Designing a minibinder against an NTF2 family protein

The target is a nuclear transport factor 2 (NTF2) family protein from Streptomycetaceae, possibly one domain of a longer chain.

Target sequence: MKTWTEQPAEADVEDTVRRYFEHLRARRIPEAEQLVDHTYTSVRHVLESLWSGSVEADGIVDGEESPFTAGEWERDFSWLDELALADFSWGHTGSHVYVTITYHERVIEVALSFWIKPTDAGWHLSGPATLW

Starting binder, 81 residues: SSSDELYERASRAAEIFARTGSLEPLVDLLDKFDDPEGREFVFDLLFREIRKVYGSPMTPKEVFDLMDKVLDEVIRRREAQ

The site spans target strands carrying His96, Tyr98, Trp115, Lys117 and Leu131, and loops carrying Tyr40, His92 and Trp132. The binder faces it with helices 3 and 4. Nothing here is measured: every structure and outcome is a computed prediction.

Trial 1. Problem: Does glutamine in place of Arg48, on helix 3, make the binder stickier? Solution: No, it is predicted to be about equally sticky. Arg48 has no steady target contact, and glutamine only grazes the target's Thr130. Binder Asp44 gains contact with target Leu131, but the starting design remains the running best.

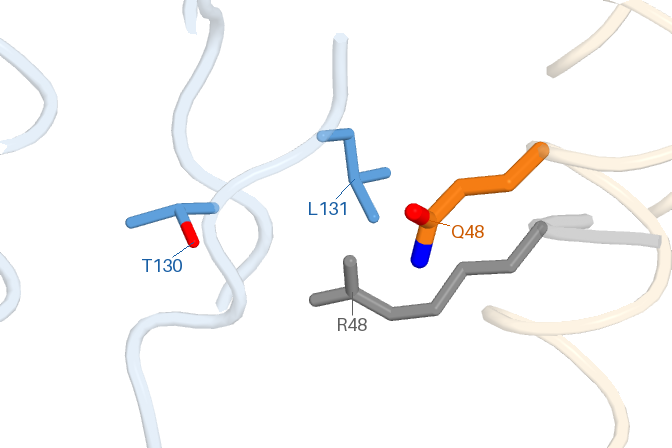
Glutamine (orange) in place of binder Arg48 (gray), with target Thr130 and Leu131 (blue). Only one of the repeated predictions is pictured each time, with dashes for its possible hydrogen bonds; the text goes by what most predictions agree on, which may be fewer bonds.

Trial 2. Problem: With asparagine in place of Lys61, on helix 4, is the binder a weaker or stronger partner? Solution: Weaker, the prediction suggests. Lys61 rests against the target's Tyr98 and hydrogen-bonds to it through the backbone. The variant has no reliable pose, so any explanation is tentative, but lysine's long chain may cover the ring better.

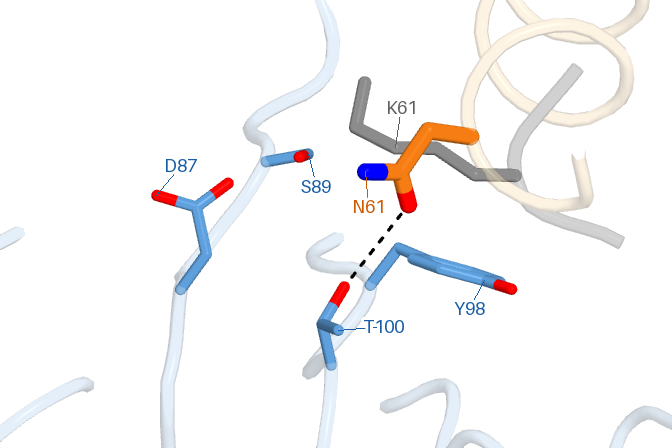
Asparagine in place of binder Lys61, with target Ser89, Tyr98 and Thr100.

Trial 3. Problem: What happens to binding with valine in place of Asp72, on helix 4? Solution: Predicted binding increases greatly. Both residues lie against the target's His92, but a nonpolar side chain probably covers that ring without the cost of stripping water from a charge. Binder Glu37 also settles against target Lys117. This becomes the running best.

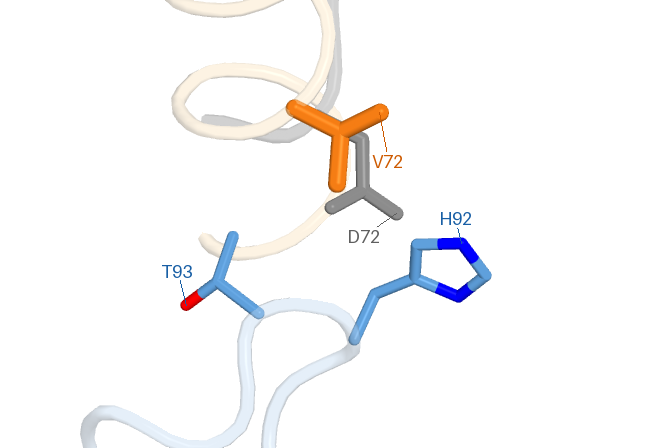
Valine in place of binder Asp72, with target His92 and Thr93.

Trial 4. Problem: Does tyrosine in place of Glu40, on helix 3, make the binder stickier? Solution: No, it is modelled as far less sticky. Glu40 lies against the target's Trp115, forms a salt bridge with Lys117 and hydrogen-bonds to Ser126. Tyrosine keeps Trp115 and adds packing and a hydrogen bond to the backbone at target Ala129, which apparently cannot make up for losing both original polar partners.

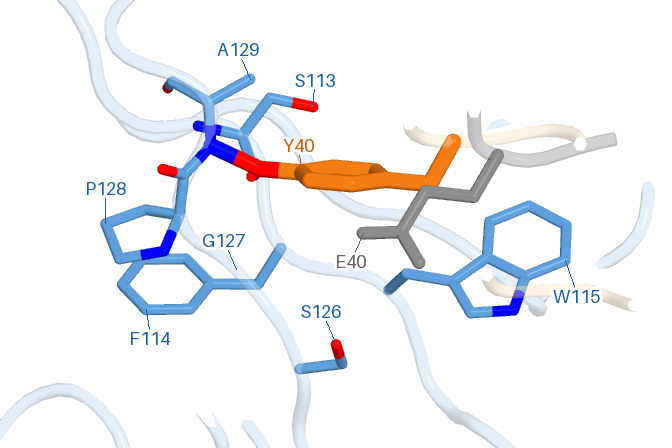
Tyrosine in place of binder Glu40, with target Trp115, Ser126 and Ala129.

Trial 5. Problem: Does aspartate in place of Glu40 give a weaker or stronger partner? Solution: Much weaker, by prediction. Aspartate keeps the contact with target Trp115 and the salt bridge to Lys117, but misses Ser126. Binder Glu37 also loses its hold on Lys117, and binder Pro36 leaves target Pro118. Charge alone seems insufficient without glutamate's extra carbon of reach.

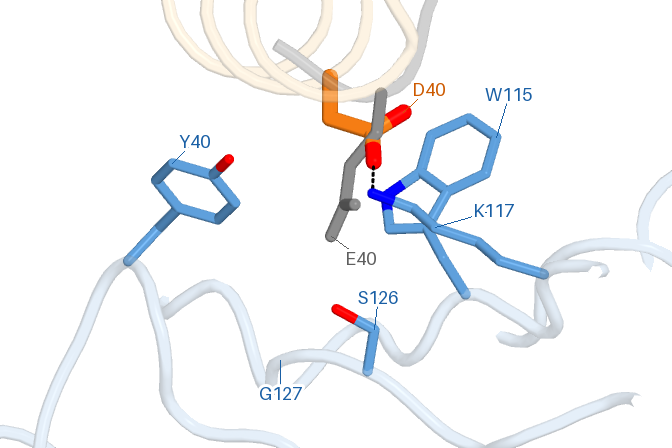
Aspartate in place of binder Glu40, with target Trp115, Lys117 and Ser126.

Trial 6. Problem: What happens to binding with serine in place of Val72? Solution: Computed binding decreases. Valine sits against the target's His92, while serine hardly reaches it. Since valine outperforms both aspartate and serine, this spot seems to favor nonpolar bulk beyond the mere absence of charge.

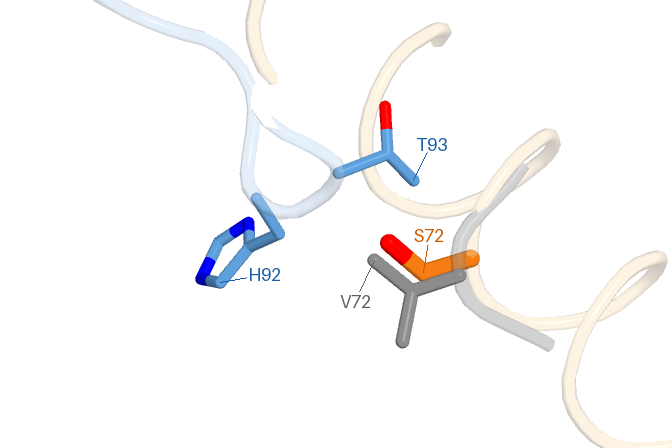
Serine in place of binder Val72, with target His92 and Thr93.

Trial 7. Problem: Does asparagine in place of Arg39, on helix 3, make the binder stickier? Solution: No, it is expected to be less sticky. Arginine only brushes the target's Trp115, and asparagine makes no steady contact. The effect may be indirect, as binder Glu37 loses its salt bridge to target Lys117.

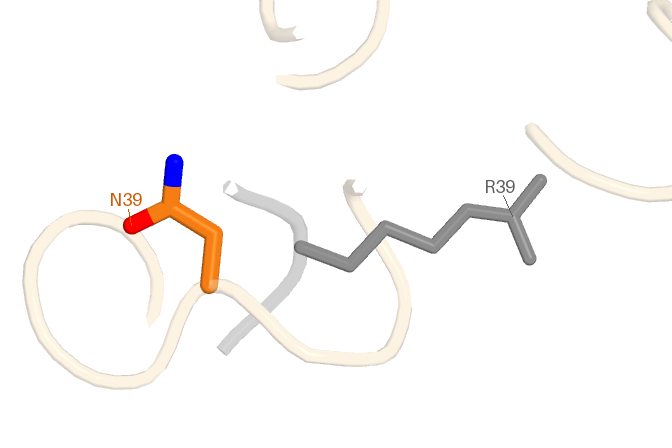
Asparagine in place of binder Arg39, with no target residue near enough to draw.

Trial 8. Problem: Does leucine in place of Glu37, on helix 3, give a weaker or stronger partner? Solution: Weaker, the modelling suggests. Glu37 hydrogen-bonds to the target's Tyr40 and forms a salt bridge with Lys117. Leucine leans on that tyrosine but can make neither bond, which likely outweighs a new contact between binder Leu71 and target His96.

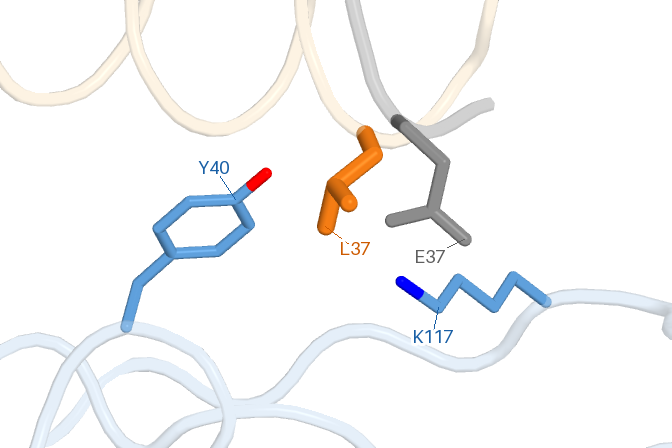
Leucine in place of binder Glu37, with target Tyr40 and Lys117.

Trial 9. Problem: What happens to binding with histidine in place of Phe47, on helix 3? Solution: Predicted binding increases. Both rings rest on the target's Leu131, so that contact does not explain the gain. The smaller ring may let its neighbors settle: binder Asp44 now meets target Ala129, and binder Arg48 hydrogen-bonds to the backbone of target Thr130. His47 joins Val72 in the running best.

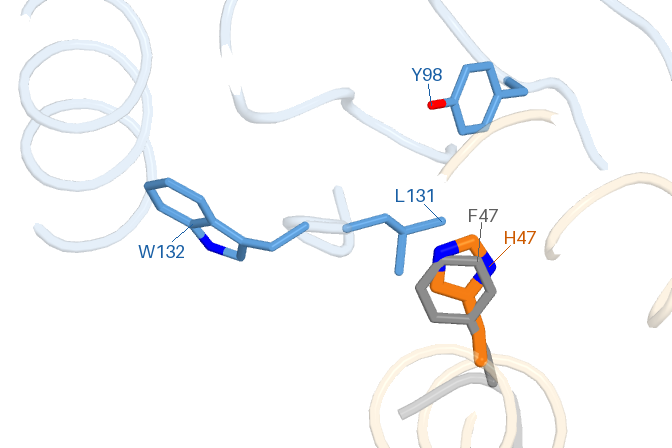
Histidine in place of binder Phe47, with target Tyr98, Leu131 and Trp132.

Trial 10. Problem: Does lysine in place of Arg51, on helix 3, make the binder stickier? Solution: No, it is computed to be less sticky. Arginine hydrogen-bonds to the backbone of the target's Trp132, whereas lysine only lies against that residue. With the charge unchanged, arginine's longer reach and broad hydrogen-bonding tip probably make the difference.

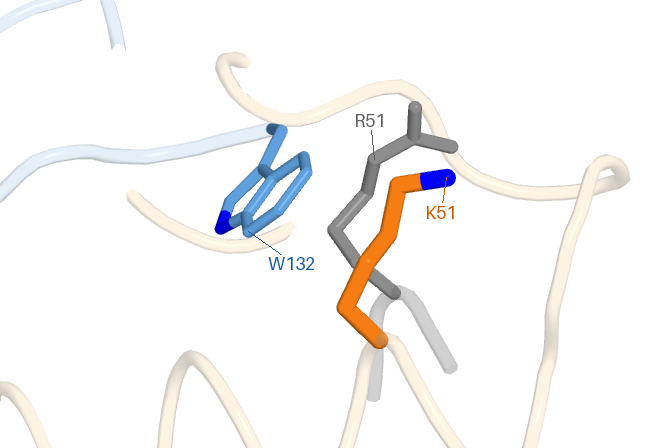
Lysine in place of binder Arg51, with target Trp132.

Trial 11. Problem: Does tyrosine in place of Asp68, on helix 4, give a weaker or stronger partner? Solution: Far weaker, by prediction. Asp68 tucks against the target's Gly91 and hydrogen-bonds to both the backbone and side chain of His92. With tyrosine, the binder adopts a different pose and this position has no steady contact, suggesting the ring cannot fit that snug, polar spot.

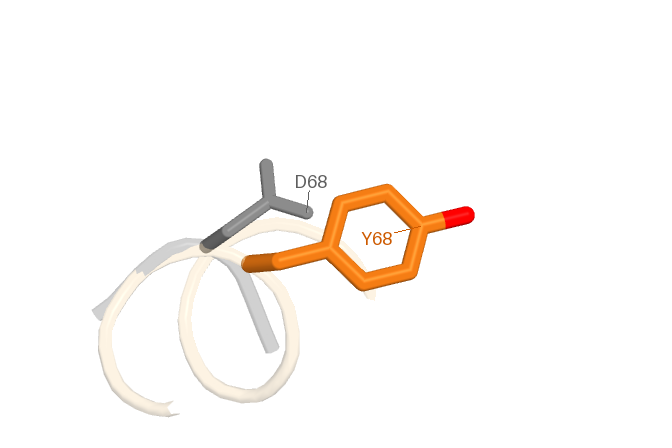
Tyrosine in place of binder Asp68, with the old binder overlaid on the new pose and no target residue near enough to draw.

Trial 12. Problem: What happens to binding with valine in place of Glu40? Solution: Modelled binding drops sharply. Valine retains the target's Trp115 but loses Lys117 and Ser126, and binder Glu37 and Arg48 each give up a hydrogen bond to the target. Alongside tyrosine and aspartate, this suggests the position needs both glutamate's charge and its length.

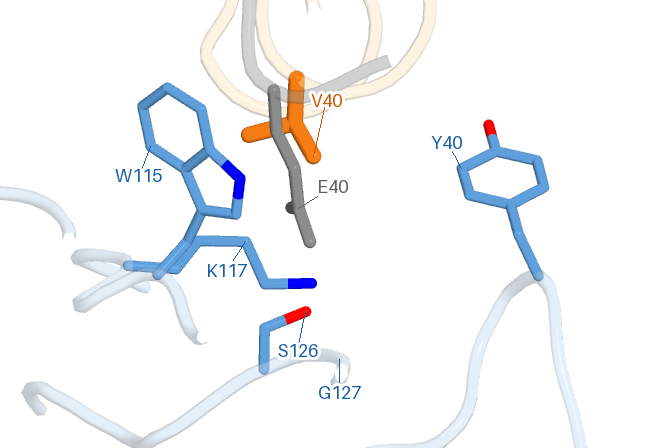
Valine in place of binder Glu40, with target Trp115, Lys117 and Ser126.

Trial 13. Problem: Does tryptophan in place of Phe64, on helix 4, make the binder stickier? Solution: Yes, it is predicted to be stickier. Phenylalanine covers the target's His96, Val97 and Tyr98. Tryptophan keeps these, extends to Trp90, Gly91 and Leu131, and hydrogen-bonds to Ser113. Its larger ring system and NH donor likely suit this broad patch, and the running best takes on Trp64.

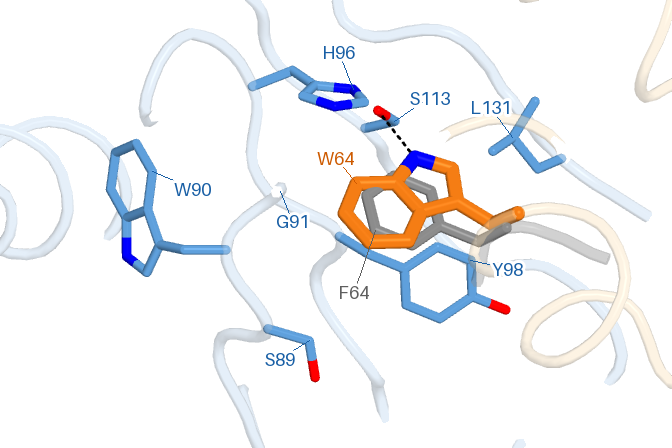
Tryptophan in place of binder Phe64, with target Trp90, His96, Tyr98, Ser113 and Leu131.

Trial 14. Problem: Does lysine in place of Leu71, on helix 4, give a weaker or stronger partner? Solution: Much weaker, the computation suggests. Leucine nestles against the target's Trp115, while lysine finds no steady contact. The pose shifts, and binder Glu40 loses its bonds to target Lys117 and Ser126. A charge is probably costly at this nonpolar contact.

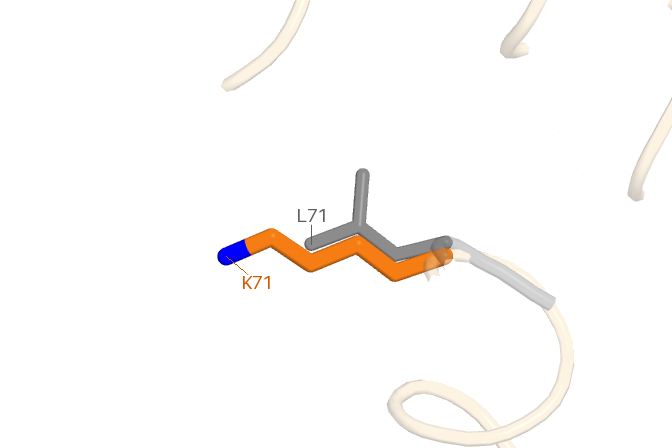
Lysine in place of binder Leu71, with the old binder overlaid on the new pose and no target residue near enough to draw.

Trial 15. Problem: What happens to binding with methionine in place of Leu26, on helix 2? Solution: Predicted binding decreases. Neither residue steadily touches the target, and a new contact between binder Pro60 and target Glu109 offers no clear explanation. The substitution may disturb the binder's own packing.

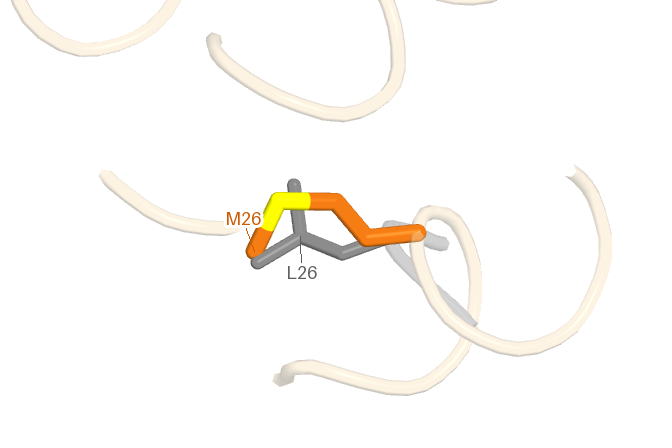
Methionine in place of binder Leu26, with no target residue near enough to draw.

Trial 16. Problem: Does arginine in place of Phe41, on helix 3, make the binder stickier? Solution: No, it is modelled as about equally sticky. Phenylalanine lies against the target's Tyr40 and arginine merely skims it, so this contact seems to contribute little. The running best keeps Phe41.

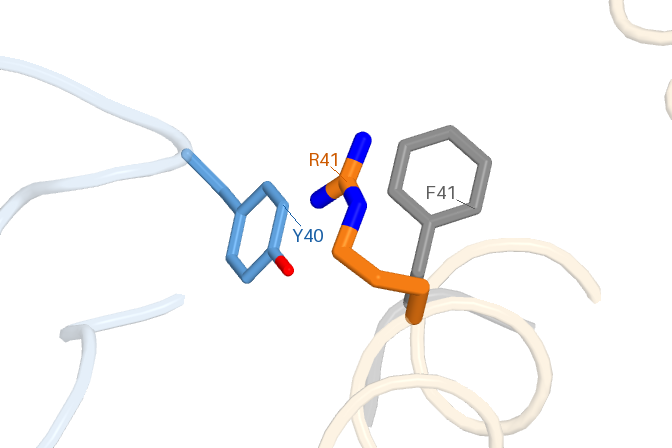
Arginine in place of binder Phe41, with target Tyr40.

Trial 17. Problem: Does glutamine in place of Ala18, on helix 1, give a weaker or stronger partner? Solution: Apparently neither, by prediction. Both residues lack steady target contacts, which fits the unchanged outcome. The running best keeps Ala18.

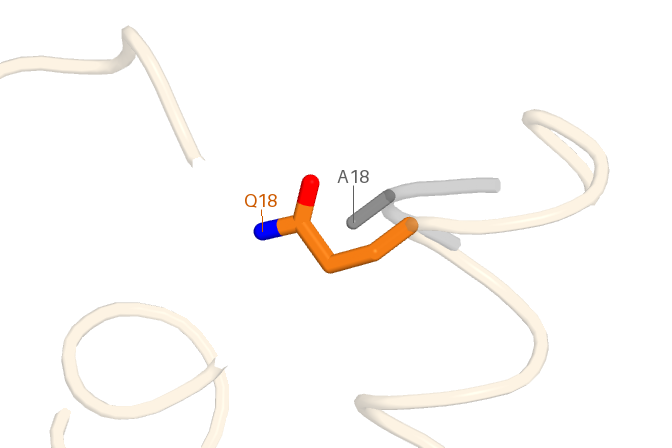
Glutamine in place of binder Ala18, with no target residue near enough to draw.

The overall best design carries His47, Trp64 and Val72. It is predicted to bind far better than the starting design, with a confidently modelled interface.

Final sequence: SSSDELYERASRAAEIFARTGSLEPLVDLLDKFDDPEGREFVFDLLHREIRKVYGSPMTPKEVWDLMDKVLVEVIRRREAQ

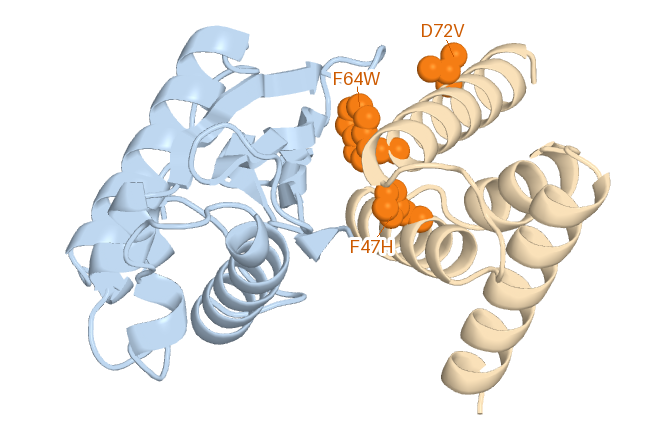
The final complex, with the target pale blue, the binder pale orange and the changed side chains as orange spheres.

So what does this target want? On the binder's helix 3, the predictions favor glutamates at 37 and 40 around target Lys117, with the latter also reaching Ser126. They favor histidine at 47 against target Leu131 and arginine at 51 bonding to the backbone of target Trp132.

On helix 4, they favor lysine at 61 beside target Tyr98, tryptophan at 64 across the strands, and a compact aspartate at 68 bonding to the target's His92 loop. Nonpolar side chains suit positions 71 and 72: leucine against target Trp115 and valine against target His92.

The predictions argue most strongly against shortening or neutralizing binder Glu40, putting a bulky ring at 68, or placing a charge at 71 or 72. Binder positions 18, 41 and 48 tolerate the substitutions tried, but Leu26 and Arg39 seem worth keeping even though they make little or no direct contact.